Our target is bacterial aspartate 1-decarboxylase, the enzyme that makes beta-alanine. The site is a stretch of strands and adjoining loops, offering polar, charged and hydrophobic side chains to a nanobody. Everything here is computed rather than measured: both the structures and the effect of each substitution come from a prediction model.

The target sequence: MKIEVLKSKLQQVNVTEANLAYRGSITIDEDLMDEADMHEWELVHVNNATNGTRLITYILKGRRGSGEILMNGGAALHAKKGDKIHILSFCSIKKSKAKSHEPIIILTDDFNKVIGKKRQVKNEKISINN

The starting nanobody: QVQLQESGGGLVQAGSSLRLACAATGSTSSILVMGWYRQAPGKQRGMVAIIQDDGKTQYADSVKGRFTISRDNAKNTVYLQMNSLKPEDTATYYCHAVREVIIAGDRWWEKYWGQGTQVTVSS

Predicted starting complex, target first:
């Protein structure tokens, strides 16, 4: 029996453009795609951390090294330039592998360049900033 | 909250060396990445060198073999040793740090910048 689990996450990346005139999709810098094991046409979930919206769309390949994250078409109704988003990719695994599965989490700078790759760790206490 | 204080910039001749330092204070135990970015007039700020909490480093291609980043965990300080400086290295150099926090059950990155220190390399 197989279950669907988080494969990888581009955590807290910046939307660089939102354009209603294109077919609904998300364009992602190919460097980010490579590090996150994401592929053109792959289905992803997009969680907008700035405005709280969520959508499902597919990936178009962006210019390598550009730092671009483009919300196209219908996706642009849910985001603006400067919004912070999480982009989640999923995979199907045997249920027996669930306990050993470790999703990949990608850390980027403010320019959407990869500066670290971490495995998901167990939940920690909620930090409340004063 | 993390505060970053840079030092070590200046005016030097091509071929010279400089060492930049950046001291971090505040909530430093959760810092995942520290490093240096630079911005010349009319250009976008870009990564120069970064070091992760496990010691892994990354360098911009333009500085590989000339610049070395290091970290003194006891002092929460990151250093950039800049050798064989060229006029194209002229820029404002900014210290950068990324701190992990958990907000509402989600992992979140808090990103901090120093005020910048000028490096000017004359021919």
């Amino acid at each position: 029996m197989k279950i669907e689990v988080l494969k990888s996450k581009l955590q807290q990346v910046n939307v660089t453009e939102a354009n209603l005139a294109y077919r609904g999709s998300i364009t992602i810098d190919e460097d980010l795609m490579d590090e996150a094991d994401m592929h053109e046409w792959e289905l992803v979930h997009v969680n907008n951390a700035t405005n709280g919206t969520r959508l499902i769309t597919y990936i178009l390949k962006g210019r390598r090294g550009s730092g671009e994250i483009l919300m196209n078409g219908g996706a642009a109704l849910h985001a603006k330039k400067g919004d912070k988003i999480h982009i989640l990719s999923f995979c199907s695994i045997k249920k027996s592998k669930a306990k050993s599965h470790e999703p990949i989490i990608i850390l980027t700078d403010d320019f959407n360049k990869v500066i670290g790759k971490k495995r998901q760790v167990k939940n920690e206490k909620i930090s409340i900033n004063n | 909250q993390v505060q970053l204080q840079e030092s070590g910039g200046g005016l030097v001749q091509a071929g010279s060396s400089l060492r930049l330092a950046c001291a971090a204070t505040g909530s430093t135990s959760s810092i995942l990445v520290m490093g240096w970015y630079r911005q010349a007039p009319g250009k976008q700020r870009g990564m120069v060198a970064i070091i992760q909490d496990d010691g892994k480093t990354q360098y911009a291609d333009s500085v590989k073999g000339r610049f070395t980043i290091s970290r003194d965990n006891a002092k929460n300080t990151v250093y950039l040793q800049m050798n064989s400086l060229k006029p194209e290295d002229t820029a404002t150099y900014y210290c950068h740090a990324v701190r992990e926090v958990i907000i509402a059950g989600d992992r979140w990155w808090e990103k901090y910048w120093g005020q910048g220190t000028q490096v000017t390399v004359s021919s």

Numbering runs sequentially along each chain, without an antibody scheme. Substitutions are always in the nanobody, and each variant is compared with the parent sequence, the best design so far.

## Variant 1

We begin with Gln58Tyr/Arg107Leu. Gln58, in CDR2, grazes target Val114 and Ile115, while Arg107, in CDR3, hydrogen-bonds through its backbone to target Gln11. Our model suggests that the pair hinders recognition. The backbone bond survives and Tyr58 only brushes Ile115, so the pose shifts with nothing evident gained.

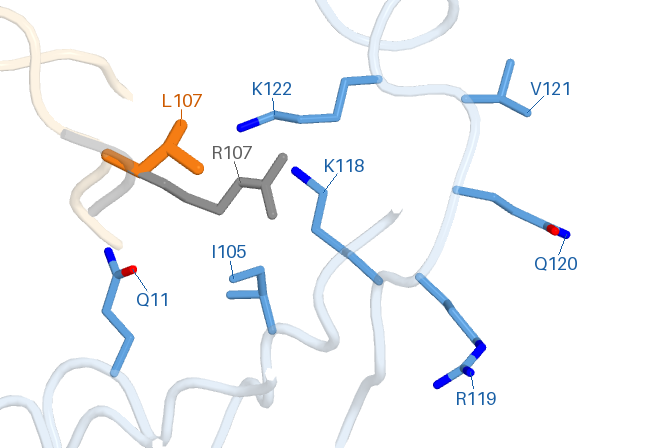
Arg107Leu near target Gln11 and Val121, with the old side chain gray, the new one orange and the target's residues blue. Here and below, any dashes link polar atoms that lie close in one sampled model; some don't hold up in repeat predictions, and the text doesn't count them.

## Variant 2

In Arg99Tyr/Arg107Phe, both in CDR3, Arg99 has no steady contact and Arg107 has its bond to target Gln11. The predicted effect on binding is favorable, and this becomes the parent sequence. Tyr99 stays free, while Phe107 keeps the bond and packs against target Val121. Nanobody Trp109 gains target Ile106, though nanobody Lys111 loses a salt bridge. The added hydrophobic packing may be what helps.

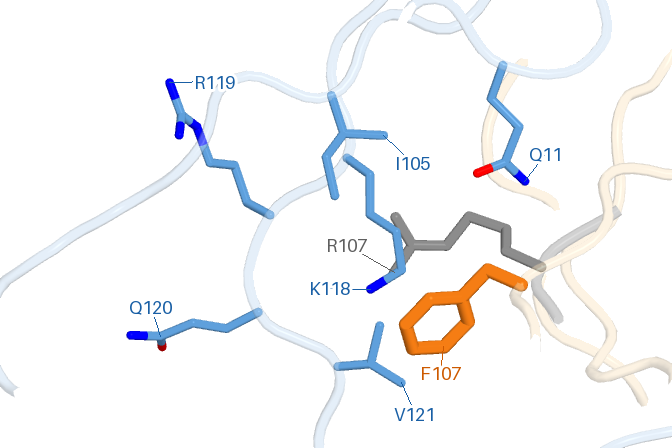
Arg107Phe near target Gln11 and Val121.

## Variant 3

Next is Ser27Gly/Ile50Phe. Ser27, in CDR1, skims target Asn129, and Ile50, in CDR2, rests on target Ile115. Looking at this pair, the computed verdict is unfavorable. Phe50 still meets Ile115, but Gly27 touches nothing steadily and nanobody Glu110 loses its hydrogen bond to Asn129. The ring may fit less well than isoleucine.

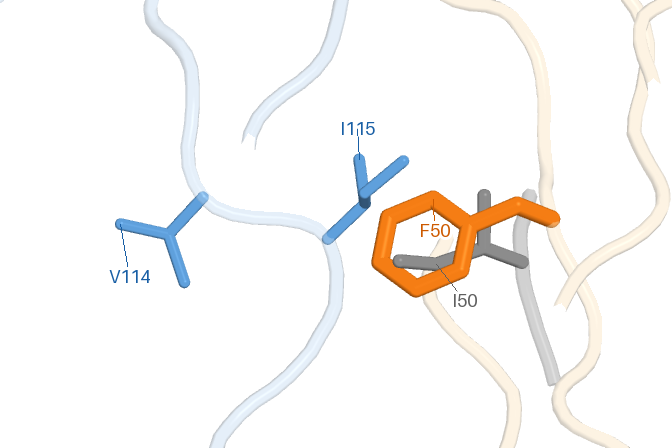
Ile50Phe beside target Val114 and Ile115.

## Variant 4

Ser29Leu/Ser30Asp alters CDR1, where Ser29 grazes target Ser127 and Ser30 has no partner. The way I read the prediction, this is a non-event for binding, so the parent sequence stays. Neither new residue engages. Contacts with target Ile126 and Asn129 disappear, but so does a like-charge approach between nanobody Glu100 and target Glu124, which may compensate.

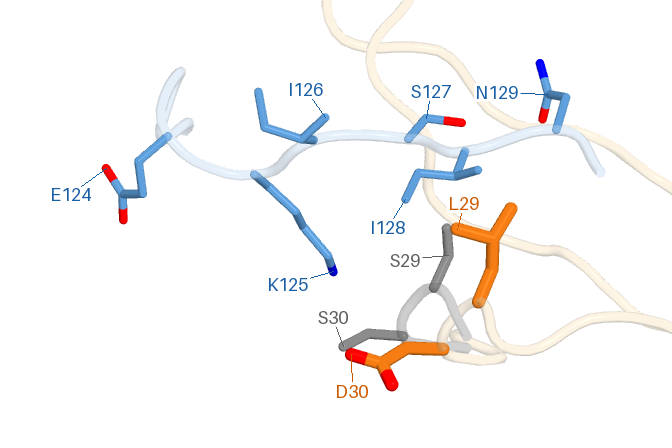
Ser29Leu/Ser30Asp near target Ile126, Ser127 and Asn129.

## Variant 5

Ser29Glu/Ile50Phe replaces the light touch on target Ser127 and the residue packed against target Ile115. Our model suggests that it greatly hinders recognition. Glu29 finds no partner and Phe50 stays on Ile115. The losses elsewhere match variant 4, so they don't explain the drop, but Phe50 has now appeared in two setbacks.

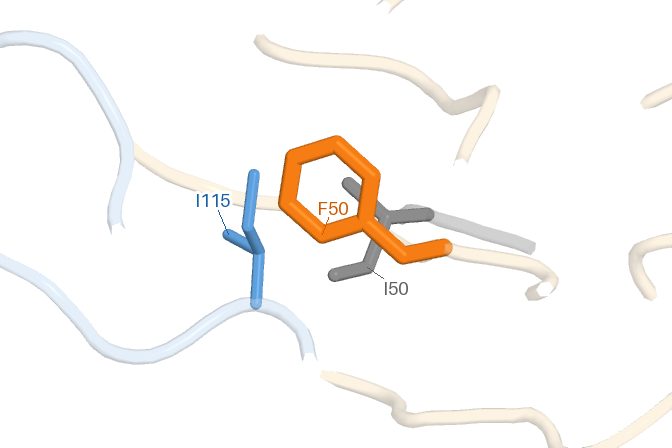
Ile50Phe against target Ile115.

## Variant 6

Now take Ile102Gly/Lys111Leu in CDR3. Ile102 packs on target Ile126, and Lys111 hydrogen-bonds to the backbone of target Thr108. The modelled effect on binding is strongly detrimental. Both contacts go, and Leu111 lies against target Asp109. A purely hydrophobic side chain probably suits that acidic loop poorly, though glycine may also loosen CDR3.

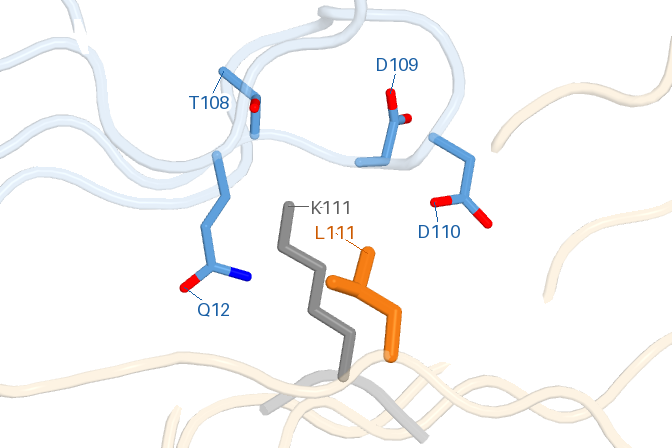
Lys111Leu beside target Thr108, Asp109 and Asp110.

## Variant 7

Here we have Ser27Asn/Asp106Glu/Phe107Arg/Trp108Phe. Ser27 and Asp106 brush target Asn129 and Lys9, Phe107 meets target Gln11 and Val121, and Trp108 covers target Gln12, Ala49 and His86. For this set, the predicted verdict is unfavorable. Asn27 and Glu106 lose touch, while Arg107 adds a hydrogen bond and a salt bridge to target Glu124. Phe108 only skims Gln11 and Gln12, and losing tryptophan's broad surface may outweigh those gains.

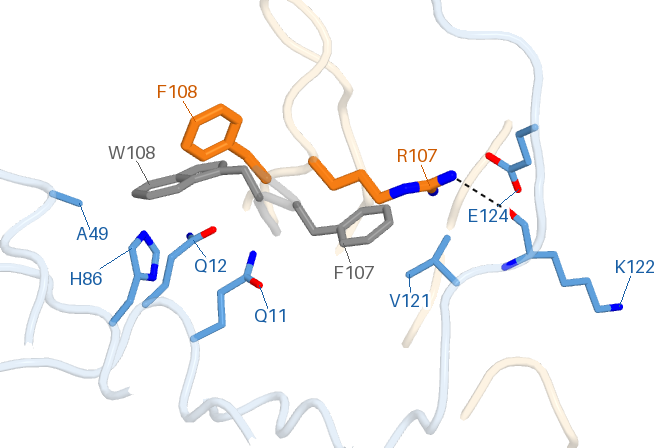
Phe107Arg/Trp108Phe among target Gln12, Ala49, His86 and Glu124.

## Variant 8

In Val33Ile/Trp108Gly, CDR1's Val33 lightly touches target Leu107 and Ile115, while Trp108 covers its patch around target His86. As I read the model, this is a loss for binding. Ile33 packs more fully on both partners, but Gly108 abandons Ala49 and His86, again pointing to the missing tryptophan.

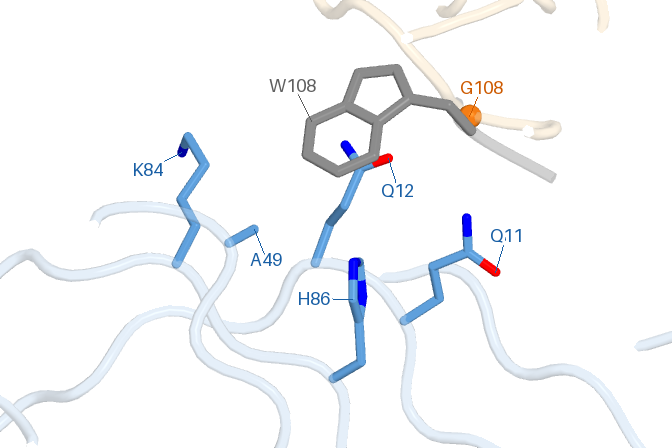
Trp108Gly near target Gln12, Ala49 and His86.

## Variant 9

Ile102Ser/Phe107Tyr changes the residues packed on target Ile126 and Val121, respectively. Our model suggests that it leaves recognition about the same, and we keep the parent sequence. Ser102 lets go, while Tyr107 retains the backbone bond and moves onto target Gln120. The Ile126 contact seems dispensable, and either ring appears tolerable at 107.

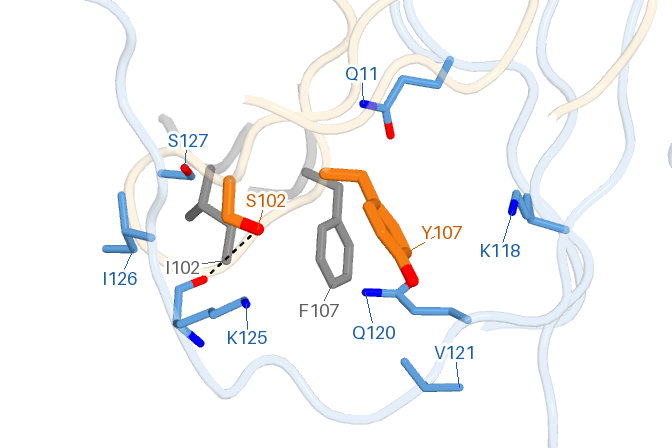
Phe107Tyr and Ile102Ser near target Gln120, Val121 and Ile126.

## Variant 10

With Ile50Leu/Glu110Thr, we change the residue on target Ile115 and the CDR3 residue hydrogen-bonded to target Asn129. The computed effect on binding is detrimental. Leu50 still packs, and Thr110 loses the bond. Variant 4 lost that bond without net harm, so isoleucine's particular shape may matter at 50.

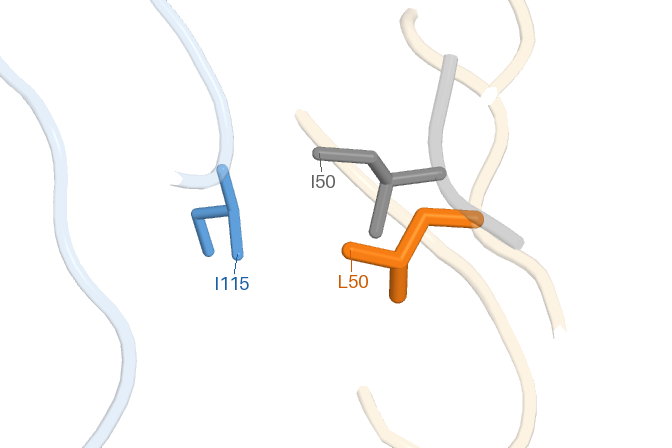
Ile50Leu against target Ile115.

## Variant 11

Consider Ser27Ile/Val98Tyr. Ser27 skims target Asn129, and Val98, in CDR3, packs on target Leu107. Looking at these two, the predicted binding verdict is very unfavorable. Ile27 is unengaged, Tyr98 meets target Ile115 instead, and framework Trp113 comes off target Phe111. Although nanobody Lys111 regains its salt bridge, the bulky tyrosine may pry the interface apart.

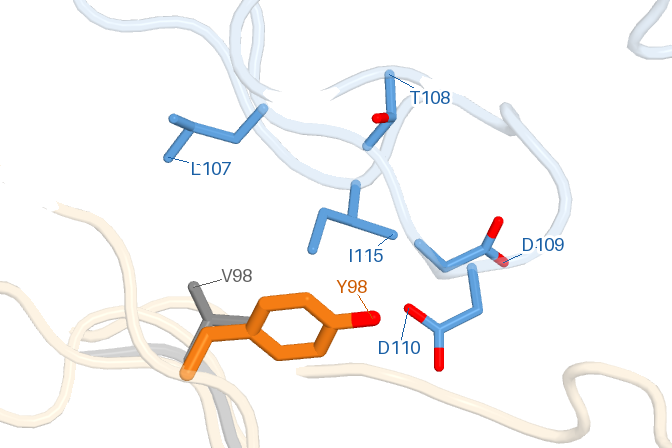
Val98Tyr near target Leu107 and Ile115.

## Variant 12

Next comes Val33Met/Gln58Phe/His96Lys/Trp108Ser. The first three make glancing contacts around target Leu107, Ile115 and Asp109, while Trp108 packs on target Gln12, Ala49 and His86. The way I see the prediction, this is a large loss for binding. The model cannot place the nanobody reliably, so we have no contacts to interpret, though Trp108 is once more among the residues removed.

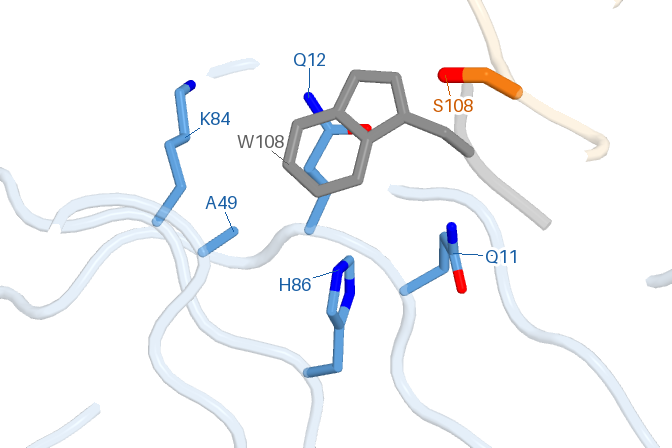
Trp108Ser with target Gln12, Ala49 and His86.

## Variant 13

Val33Ala/Ile102Val trims two side chains: Val33 grazes target Leu107 and Ile115, and Ile102 sits on target Ile126. Our model suggests that this sharply hinders recognition. Val102 keeps its partner, while Ala33 only brushes Leu107. Alanine may underfill that hydrophobic spot, but such small contact changes hardly explain the size of the drop.

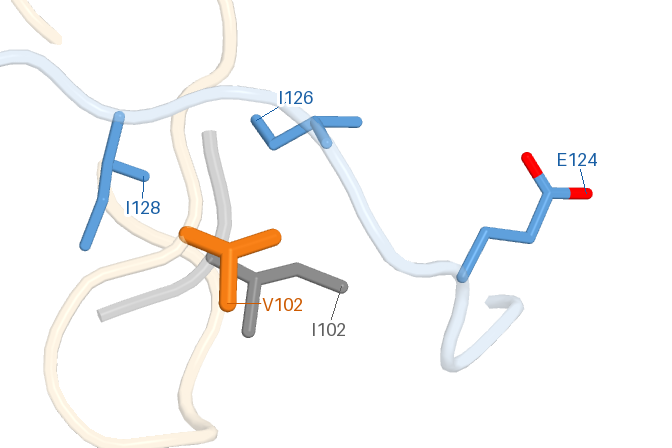
Ile102Val near target Ile126.

## Variant 14

Now for Gln58Lys/Tyr99Arg/Trp109Asn/Lys111His. Gln58 grazes target Val114 through Gly116, and Tyr99 is free. Trp109 packs on target Gln11 and Ile105 through Leu107, with a backbone bond to Gln12, and Lys111 bonds to target Thr108. The predicted effect on binding is favorable, and all four are carried forward.

The pose shifts. Lys58 hydrogen-bonds to the backbone of Val114, Arg99 remains free, and His111 packs on target Asp109 and Asp110. Asn109 keeps the Gln12 bond and adds bonds to both the backbone and side chain of Gln11. Elsewhere, nanobody Leu32 reaches Leu107, and nanobody Gln52 bonds to target Lys117's backbone. A small amide plausibly complements the glutamines, but no single substitution can claim the credit.

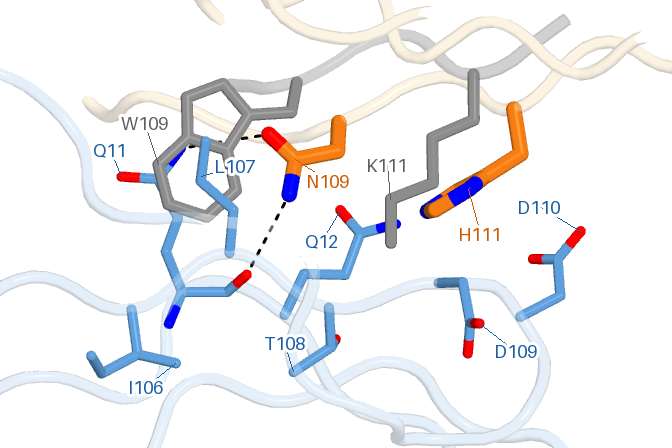
Trp109Asn/Lys111His beside target Gln11, Gln12, Asp109 and Asp110.

## Variant 15

Ser29Gln/Leu32His takes us back to CDR1, where Ser29 is free and Leu32 packs on target Leu107. For this pair, the modelled verdict is unfavorable. Gln29 stays free and His32 keeps the contact, but a polar ring is probably a poorer partner for leucine.

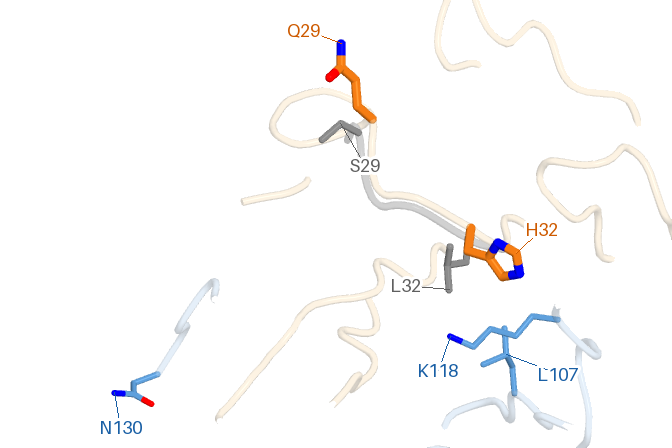
Leu32His and Ser29Gln, with target Leu107, Lys118 and Asn130.

## Variant 16

In Val33Ser/Lys58Ile/Asp106Ala/Phe107Ser, Val33 packs on target Ile115 and Lys58 bonds to target Val114. Asp106 forms a salt bridge with target Lys9, and both it and Phe107's backbone bond to target His86. As I read the prediction, this is a heavy loss for binding. Ser33 barely reaches Ile115, Ile58 trades its bond for packing, and Ala106 loses both partners. Ser107 keeps its backbone bond and adds one to target Gln11, apparently too little to compensate.

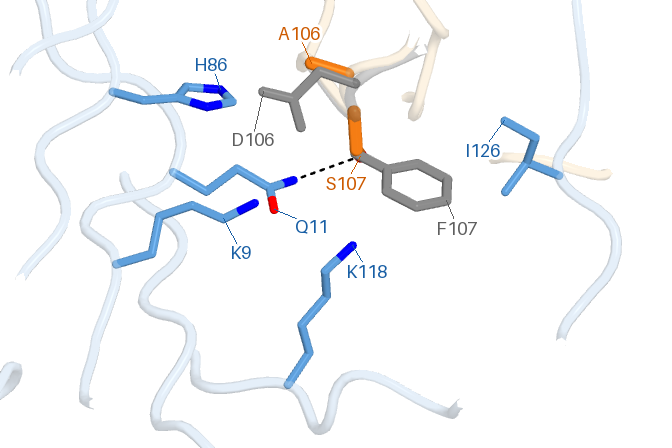
Phe107Ser/Asp106Ala near target Lys9, Gln11 and His86.

## Variant 17

Ser30Asn/Asp54Phe changes a CDR1 and a CDR2 residue, neither with a steady contact. Our model suggests that it enhances recognition, making this the parent sequence. Asn30 stays free and nanobody Val98 leaves target Ile115, but Phe54 packs on target Arg119. Aromatic rings pair well with arginine, so that is the likelier source of the gain.

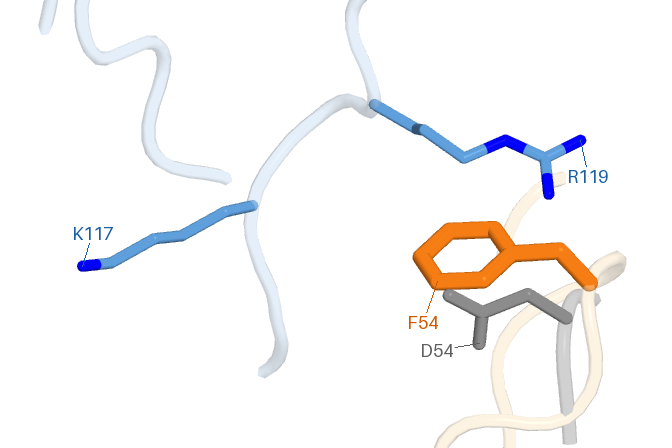
Asp54Phe beside target Lys117 and Arg119.

## Variant 18

In Leu32Phe/His111Lys, Leu32 rests on target Leu107, and His111 on target Asp109 and Asp110. The computed effect on binding is strongly detrimental. Phe32 keeps its contact, and Lys111 gains backbone bonds and a salt bridge to Asp110. However, nanobody Gln52, Phe54 and His96 lose their holds on target Lys117, Arg119 and Asp109. Either substitution may be nudging the nanobody out of register.

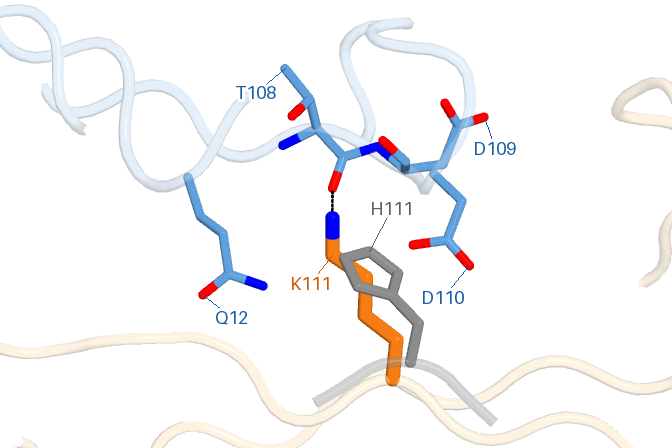
His111Lys beside target Thr108, Asp109 and Asp110.

## What this target wants

The best design is variant 17, which carries Ser30Asn/Asp54Phe/Gln58Lys/Arg107Phe/Trp109Asn/Lys111His relative to the start. Its predicted binding is far better, with a confidently modelled interface.

Its sequence: QVQLQESGGGLVQAGSSLRLACAATGSTSNILVMGWYRQAPGKQRGMVAIIQDFGKTKYADSVKGRFTISRDNAKNTVYLQMNSLKPEDTATYYCHAVREVIIAGDFWNEHYWGQGTQVTVSS

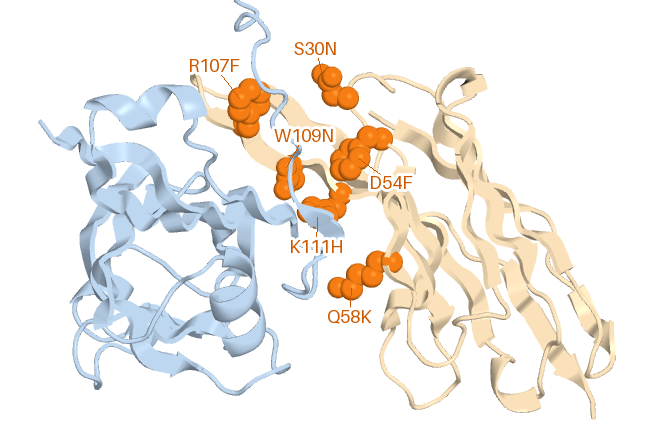
The final complex, target pale blue and nanobody pale orange, with side chains that differ from the start as orange spheres.

The predictions favor a CDR3 with broad Trp108 over target Gln12, Ala49 and Lys84 through His86, flanked by an aromatic at 107 and hydrogen-bonding Asn109. Acidic Asp106 and Glu100 meet target Lys9 and Lys118. Nanobody His96 and His111 lie against the target's Asp109–Phe111 loop, which framework Tyr37, Arg45 and Trp113 also hold.

On target Leu107 and Ile115, the model prefers medium-sized aliphatic side chains: Leu32, Val33 and Ile50. In CDR2, it favors Gln52 and Lys58 bonding to target backbone, and Phe54 against target Arg119.

The predictions argue against shrinking Trp108 or Val33, putting rings at 32, 50 or 98, and adding a salt bridge at the expense of surrounding contacts. Because substitutions always came in groups, each of these preferences remains an inference.